Engineer: The target is a thioesterase domain-containing protein from Actinomycetes: MTQNIMDAARINLVSVSPTEASATMPVEGNTQPFGVLHGGATALLLETVGSYAAHAHAQLSGCVAVGTELSVSHLRSVRKGTVHAFAQAQHTGKSSAVYVITVRDDTERIIATGRLTCRILEAPAQS

The starting binder is a nanobody: EVQLVESGGGVVQPGGSLRLSCAASGSDFRPFLMAWYRQAPGKQRELVALIFSDGITKSADSVKGRFTISRVNAKDTVYLQMNSLRPEDTALYYCYMVFPRGSRVPEYWGQGTLVTVSS

Here is the predicted structure of the unmutated complex.
Amino acid sequence: MTQNIMDAARINLVSVSPTEASATMPVEGNTQPFGVLHGGATALLLETVGSYAAHAHAQLSGCVAVGTELSVSHLRSVRKGTVHAFAQAQHTGKSSAVYVITVRDDTERIIATGRLTCRILEAPAQS
Amino acid sequence: EVQLVESGGGVVQPGGSLRLSCAASGSDFRPFLMAWYRQAPGKQRELVALIFSDGITKSADSVKGRFTISRVNAKDTVYLQMNSLRPEDTALYYCYMVFPRGSRVPEYWGQGTLVTVSS
């Protein structure tokens, strides 16, 4: 039985494509000691949803995607419910991809925004 | 619990056409990716065409211009329109789909539908 950090955070992928991806994550179980969603958990969600979109893009050319930079601005705290991340492609090139991600609470207020930059690399040891 | 059911295979003469279809059942979620693979006798399974939910597609070079993949998201159904068929297209054609399940992206395969191109 293998558990990864996305399972531990209970991230649910909703949609994945080269141009868009979305996922959700509960606040419960992902809080810092004072009961607010941990900013690092939010960053994990942004990285995850952006990375899946990047991998879908890389798949079109038989390549892999590697994240090289994540930036996150935390705009509002949230104490309960579910947060919803949406990644949209800003650039999908042969060697790089860039996604802008917004995270919203259940009332559709933006709680975080960020950007994931990826390199597109040839798959290792593949013919 | 997800099951993929292919249909539309058969015997056809060179230059002819067939349309394959595959429907998914048993999932509450729309698949991310739908695809067709094929395996000819003595050969490895190979990708024929794929389509993402945003409509972006890729086809193998050997079928470009002859085969067209499409999908109907409301029915979780993928199609492969096969035109200008050649004997080398003879193969068992497999439906393939990738679905969300939590943080995971499990892959599902159909049982295969046989396409035979012969005179």

Where do they meet?

Analyst: Near the target's N-terminus, along the stretch from Ile11 to Thr19, and at helical residues including Asp7, Tyr52 and Leu60. The nanobody uses all three CDR loops, and numbering runs sequentially along each chain. Every structure and binding effect here is computed, with none measured.

Engineer: Taking that nanobody as the parent sequence, what does Phe32 to Trp do in CDR1?

Analyst: Computed binding goes down. Both rings rest against the target's Val16, so the larger one finds no new partner, and the binder's Ser103 loses its backbone hydrogen bond to the target's Tyr52. The added bulk may disturb the fit.

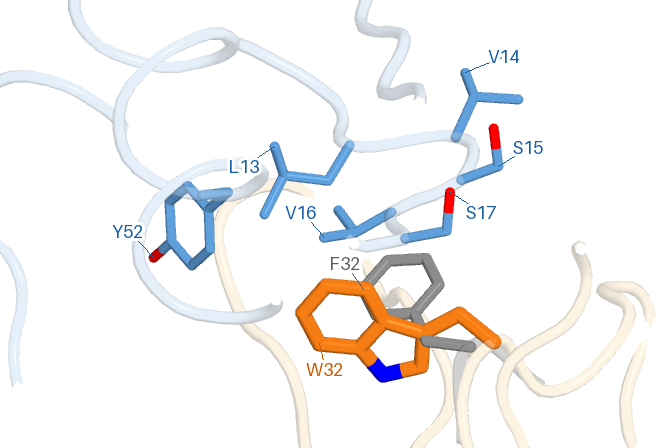
Phe32 to Trp near the target's Val16, with the old side chain gray, the new one orange and target residues blue. Here and below, any dashes link polar atoms that lie close in one sampled model; the discussion ignores those that don't recur across predictions.

Engineer: What about Ile56 to Thr in CDR2, with Val105 to Leu in CDR3?

Analyst: That mutant is superior by the score and becomes the parent sequence. Thr56 keeps isoleucine's contacts with the target's Pro18 and Leu60. The longer Leu105 still touches the target's Tyr52 and also reaches Leu13. Extra hydrophobic contact is a plausible reason, but the two substitutions share the credit.

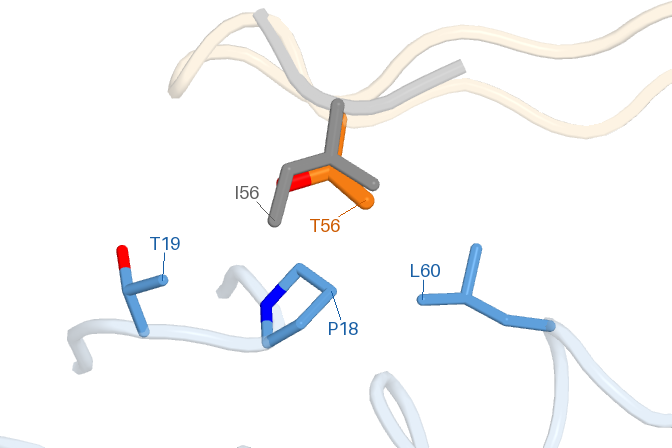
Ile56 to Thr beside the target's Pro18, Thr19 and Leu60.

Engineer: And Lys58 to Arg in CDR2, together with Leu105 to Phe?

Analyst: The pair is predicted to be damaging. Arg58 stays against the target's Leu60 and adds a hydrogen bond to the Gln59 backbone, while Phe105 has the same partners as leucine. The binder's Thr56, however, loses contact with the target's Pro18. Either substitution could be responsible.

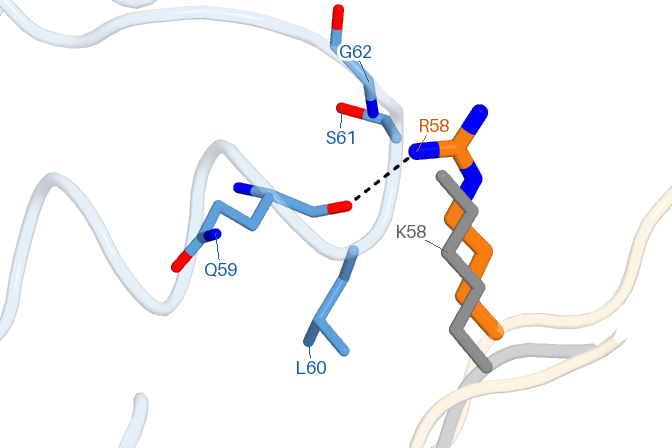
Lys58 to Arg with the target's Gln59 through Gly62.

Engineer: How does Thr57 to Glu fare in CDR2?

Analyst: It is predicted to be tolerated, with about the same result, so the parent sequence stays. Either side chain only grazes the target's Leu60. The binder's Arg104 loses a hydrogen bond to the target's Thr2 backbone, which suggests that bond matters little.

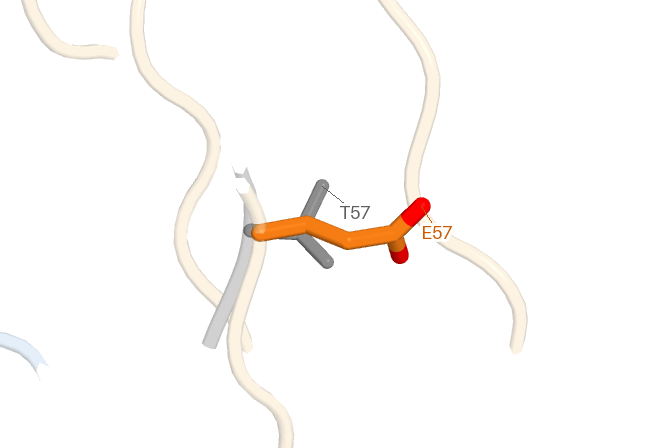
Thr57 to Glu, with no target residue near enough to draw.

Engineer: Suppose CDR1 takes both Phe32 to Tyr and Leu33 to Lys.

Analyst: The mutant is far less likely to bind, by the model, and has no reliable placement on the target. In the parent sequence, Phe32 touches the target's Val16 and Leu33 merely brushes Gln59. Both replacements are more polar, but there are no trustworthy new contacts to explain the drop.

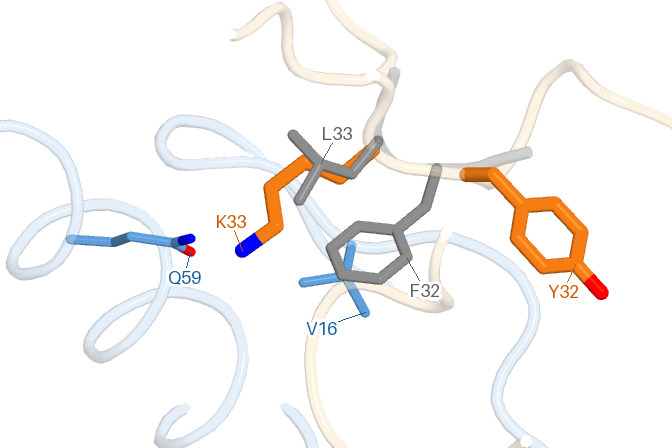
Phe32 to Tyr and Leu33 to Lys, overlaid on the parent pose near the target's Val16 and Gln59.

Engineer: What happens with Lys58 to Trp?

Analyst: It is inferior by the score. Tryptophan lies against the target's Leu60, as lysine does, and adds a hydrogen bond to its backbone. Meanwhile the binder's Asp54 loses its bond to the target's Thr19 backbone. A gain at one position can evidently come with a cost elsewhere in the loop.

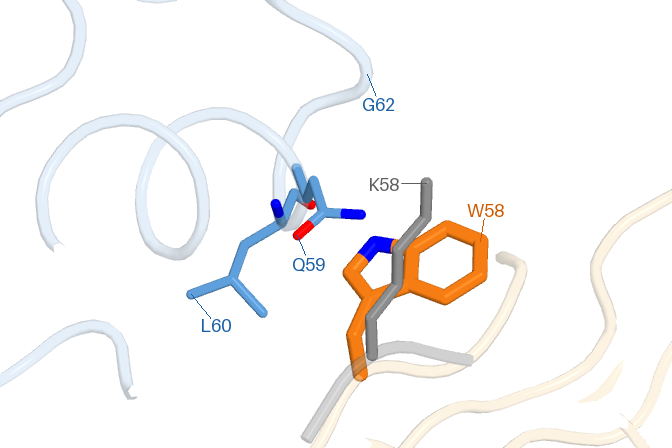
Lys58 to Trp near the target's Gln59, Leu60 and Gly62.

Engineer: And Phe32 to Tyr paired with Arg104 to Tyr in CDR3?

Analyst: Computed binding falls. Tyr32 keeps the contact with the target's Val16 and gains a hydrogen bond to Gln59. Tyr104 touches and hydrogen-bonds to the target's Asp7, but arginine's salt bridge there is gone, as is its bond to Thr2. Losing the charge pair may outweigh the neutral bonds, though the substitutions cannot be separated.

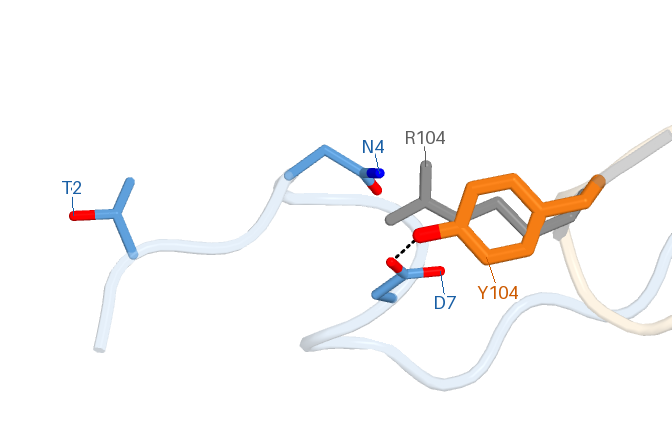
Arg104 to Tyr with the target's Thr2, Asn4 and Asp7.

Engineer: What if Thr56 to Ile comes with Arg104 to Glu?

Analyst: This mutant is less likely to bind, by the model. Ile56 meets the target's Pro18 and Leu60 just as threonine does. Glu104 gives up the links to Asp7 and Thr2 and only skims Leu13. An acid cannot replace arginine opposite an aspartate, making position 104 the likelier culprit.

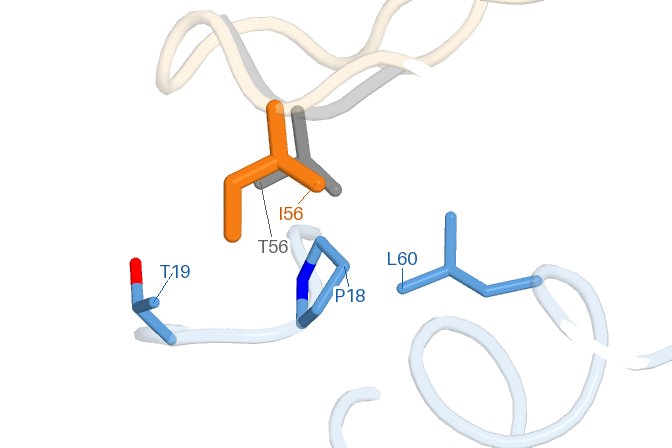
Thr56 to Ile beside the target's Pro18, Thr19 and Leu60.

Engineer: How about Gly102 to Phe in CDR3?

Analyst: The substitution is predicted to be damaging. The main-chain hydrogen bond between this position and the target's Leu13 survives, and the ring adds no contact. The contacts alone leave the decline unexplained.

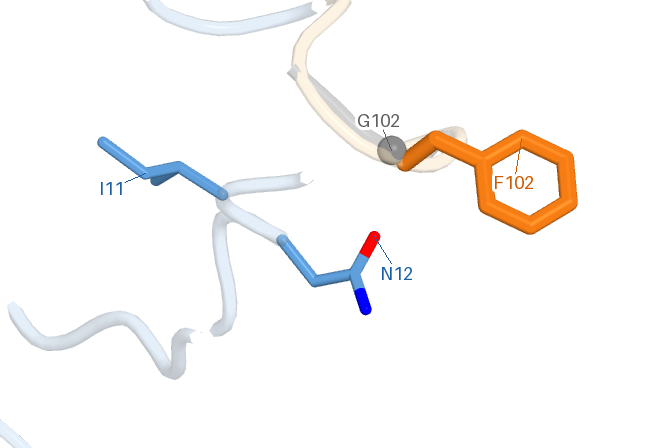
Gly102 to Phe near the target's Ile11 and Asn12.

Engineer: What comes of Asp54 to Tyr in CDR2, plus Leu105 to Phe?

Analyst: Computed binding goes down sharply, and the model cannot settle on a docked arrangement. In the parent sequence, Asp54 hydrogen-bonds to the target's Ser17 and Thr19, while Leu105 touches Leu13 and Tyr52. Phe105 still docks when paired with Arg58, so suspicion falls on replacing the compact aspartate with a ring.

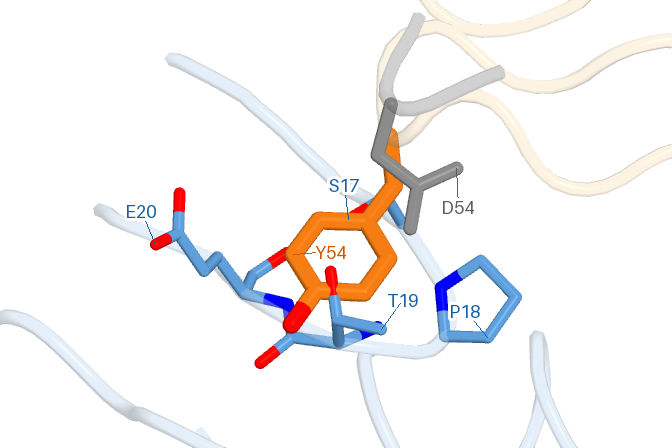
Asp54 to Tyr, overlaid on the parent pose near the target's Ser17 through Glu20.

Engineer: And Asp54 to Trp with Thr56 to Leu?

Analyst: That mutant is far inferior by the score, again without a dependable pose. Tryptophan cannot reproduce the carboxylate's bonds to the target's Ser17 and Thr19. Leucine may also fit differently from threonine against Pro18 and Leu60, so the loss cannot be assigned to position 54 alone.

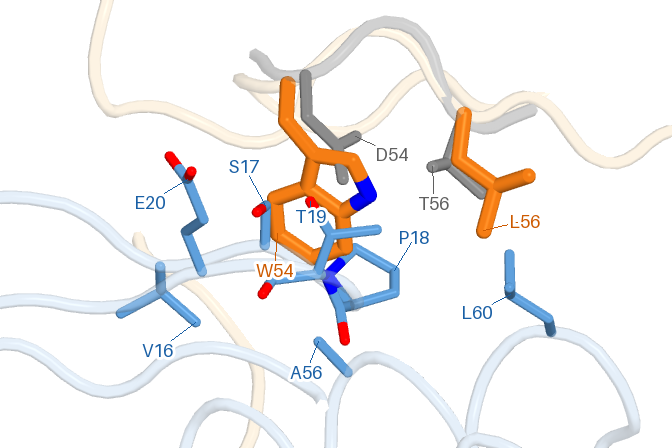
Asp54 to Trp and Thr56 to Leu, overlaid on the parent pose near the target's Val16 through Glu20, Ala56 and Leu60.

Engineer: What does Gly102 to Asp do?

Analyst: Predicted binding drops. Asp102 loses the main-chain bond to the target's Leu13 and has only glancing contact with it and Asn12. The binder's Ser103 loses its backbone bond to Ile11, and Arg104 lets go of Thr2 and Asp7. The binder's Pro100 gains contact with the target's Val14, apparently too little to compensate.

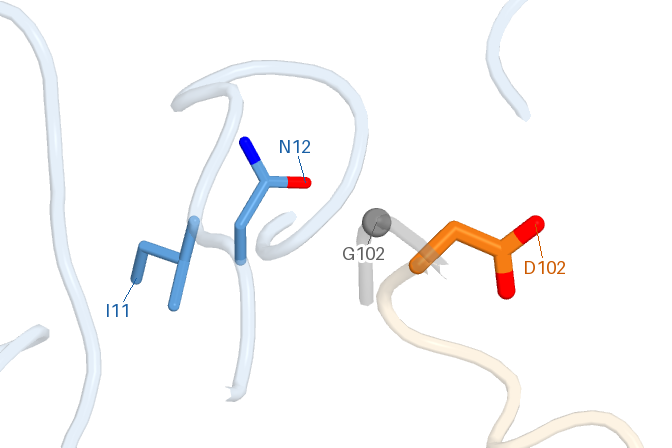
Gly102 to Asp near the target's Ile11 and Asn12.

Engineer: And Leu105 to Tyr?

Analyst: It is inferior by the score. Tyr105 keeps the target's Tyr52 as a partner but loses Leu13. The backbone bond from the binder's Ser103 to the target's Ile11 also disappears, along with Arg104's bond to Thr2. Leucine's branched shape seems better suited to touching both partners.

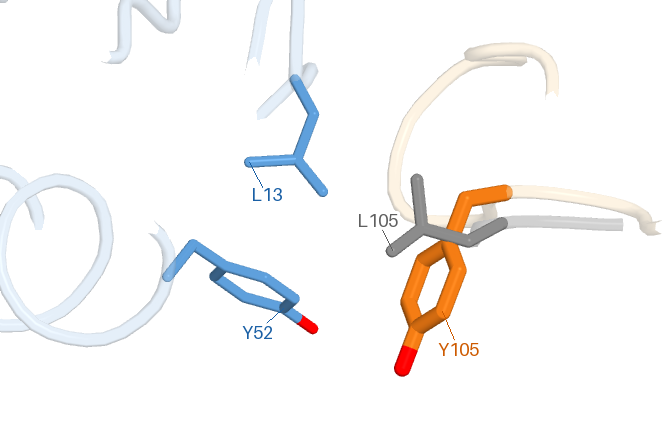
Leu105 to Tyr with the target's Leu13 and Tyr52.

Engineer: How does Gly102 to Met compare?

Analyst: The mutant is less likely to bind, by the model. Like phenylalanine, methionine preserves the main-chain bond to the target's Leu13 and adds nothing. With aromatic, acidic and flexible side chains all disfavored, the loop may depend on glycine's small size or backbone freedom.

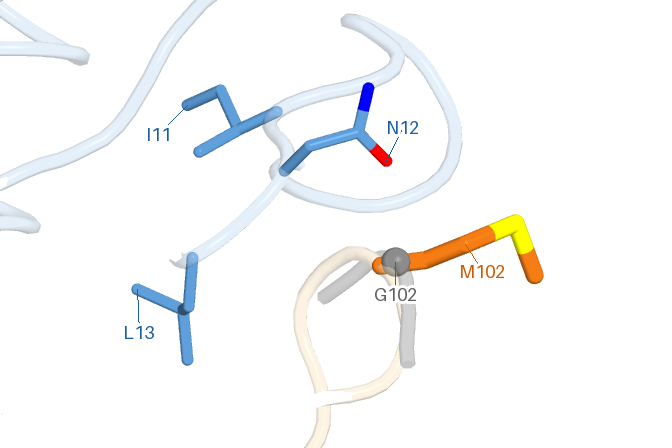
Gly102 to Met near the target's Ile11, Asn12 and Leu13.

Engineer: What about Pro100 to Tyr and Arg104 to Lys, both in CDR3?

Analyst: Together they are predicted to be severely damaging, and the binder's position becomes uncertain. In the parent sequence, Pro100 sits against the target's Leu13 and Arg104 pairs with Asp7. Lysine retains the charge but has a different reach, and removing proline may loosen the loop. Either could matter.

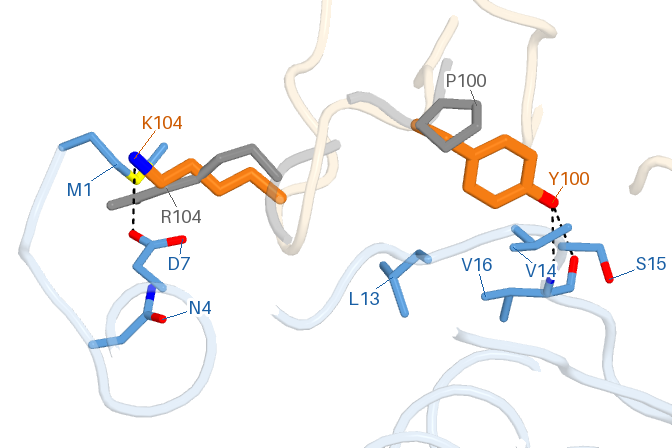
Pro100 to Tyr and Arg104 to Lys, with the target's Asp7 and Leu13 through Val16.

Engineer: And Phe32 to Ser?

Analyst: Computed binding goes up substantially, and this becomes the parent sequence. Ser32 still touches the target's Val16 and now hydrogen-bonds to its backbone. The binder's Pro100 gains contact with the target's Val14, and Leu105 with Val16. Removing the ring probably lets CDR3 settle closer to this strand, consistent with the poorer result for tryptophan.

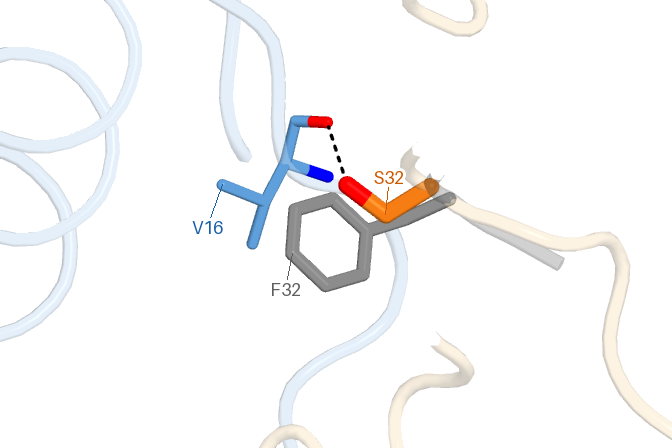
Phe32 to Ser beside the target's Val16.

Engineer: From there, what does Leu105 to Arg do?

Analyst: It is far inferior by the score. Leucine touches the target's Leu13, Val16 and Tyr52, whereas arginine keeps only Tyr52. The binder shifts, breaking Ser32's bond to Val16 and Gly102's to Leu13. A long, charged side chain appears ill suited to this hydrophobic patch.

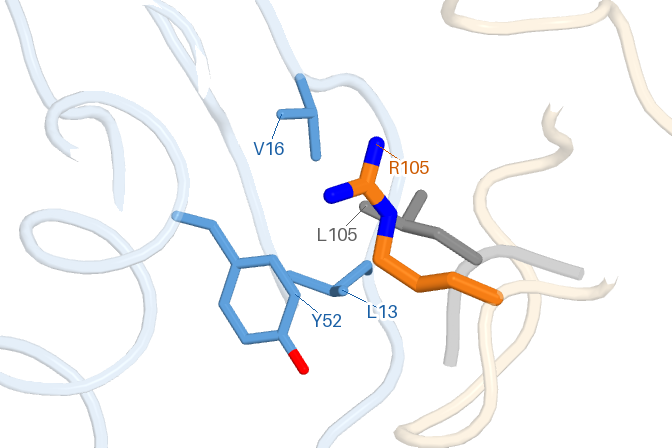
Leu105 to Arg with the target's Leu13, Val16 and Tyr52.

Engineer: Which design comes out best overall?

Analyst: The one carrying Phe32 to Ser, Ile56 to Thr and Val105 to Leu. It is far superior to the start by the score, and its interface is predicted with confidence.

Its sequence is: EVQLVESGGGVVQPGGSLRLSCAASGSDFRPSLMAWYRQAPGKQRELVALIFSDGTTKSADSVKGRFTISRVNAKDTVYLQMNSLRPEDTALYYCYMVFPRGSRLPEYWGQGTLVTVSS

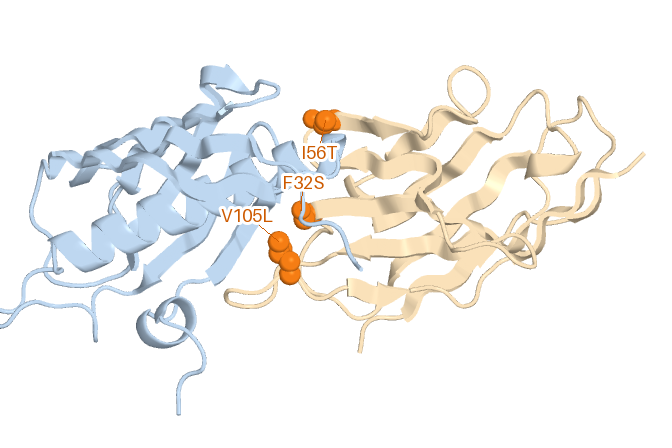
The final complex, with the target pale blue, the binder pale orange and side chains that differ from the start as orange spheres.

Engineer: So what does this target want from a binder?

Analyst: The predictions favor a close fit along its Ile11 to Thr19 stretch. On the binder, that means a small hydrogen-bonding serine at 32, glycine at 102 for main-chain pairing with the target's Leu13, and leucine at 105 against Leu13, Val16 and Tyr52.

They also support keeping Asp54 for the target's Ser17 and Thr19, Arg104 for Asp7, and Pro100 for Leu13 and Val14, though these are only changed in pairs. Thr56 and Lys58 cover the target's Leu60. The binder's Phe52 and Ser103 have several partners each but are never varied, while position 57 tolerates glutamate.

The changes to avoid, by the model, are large rings at 32, 54 or 58, a side chain at 102, loss of the positive charge at 104, and tyrosine or arginine at 105.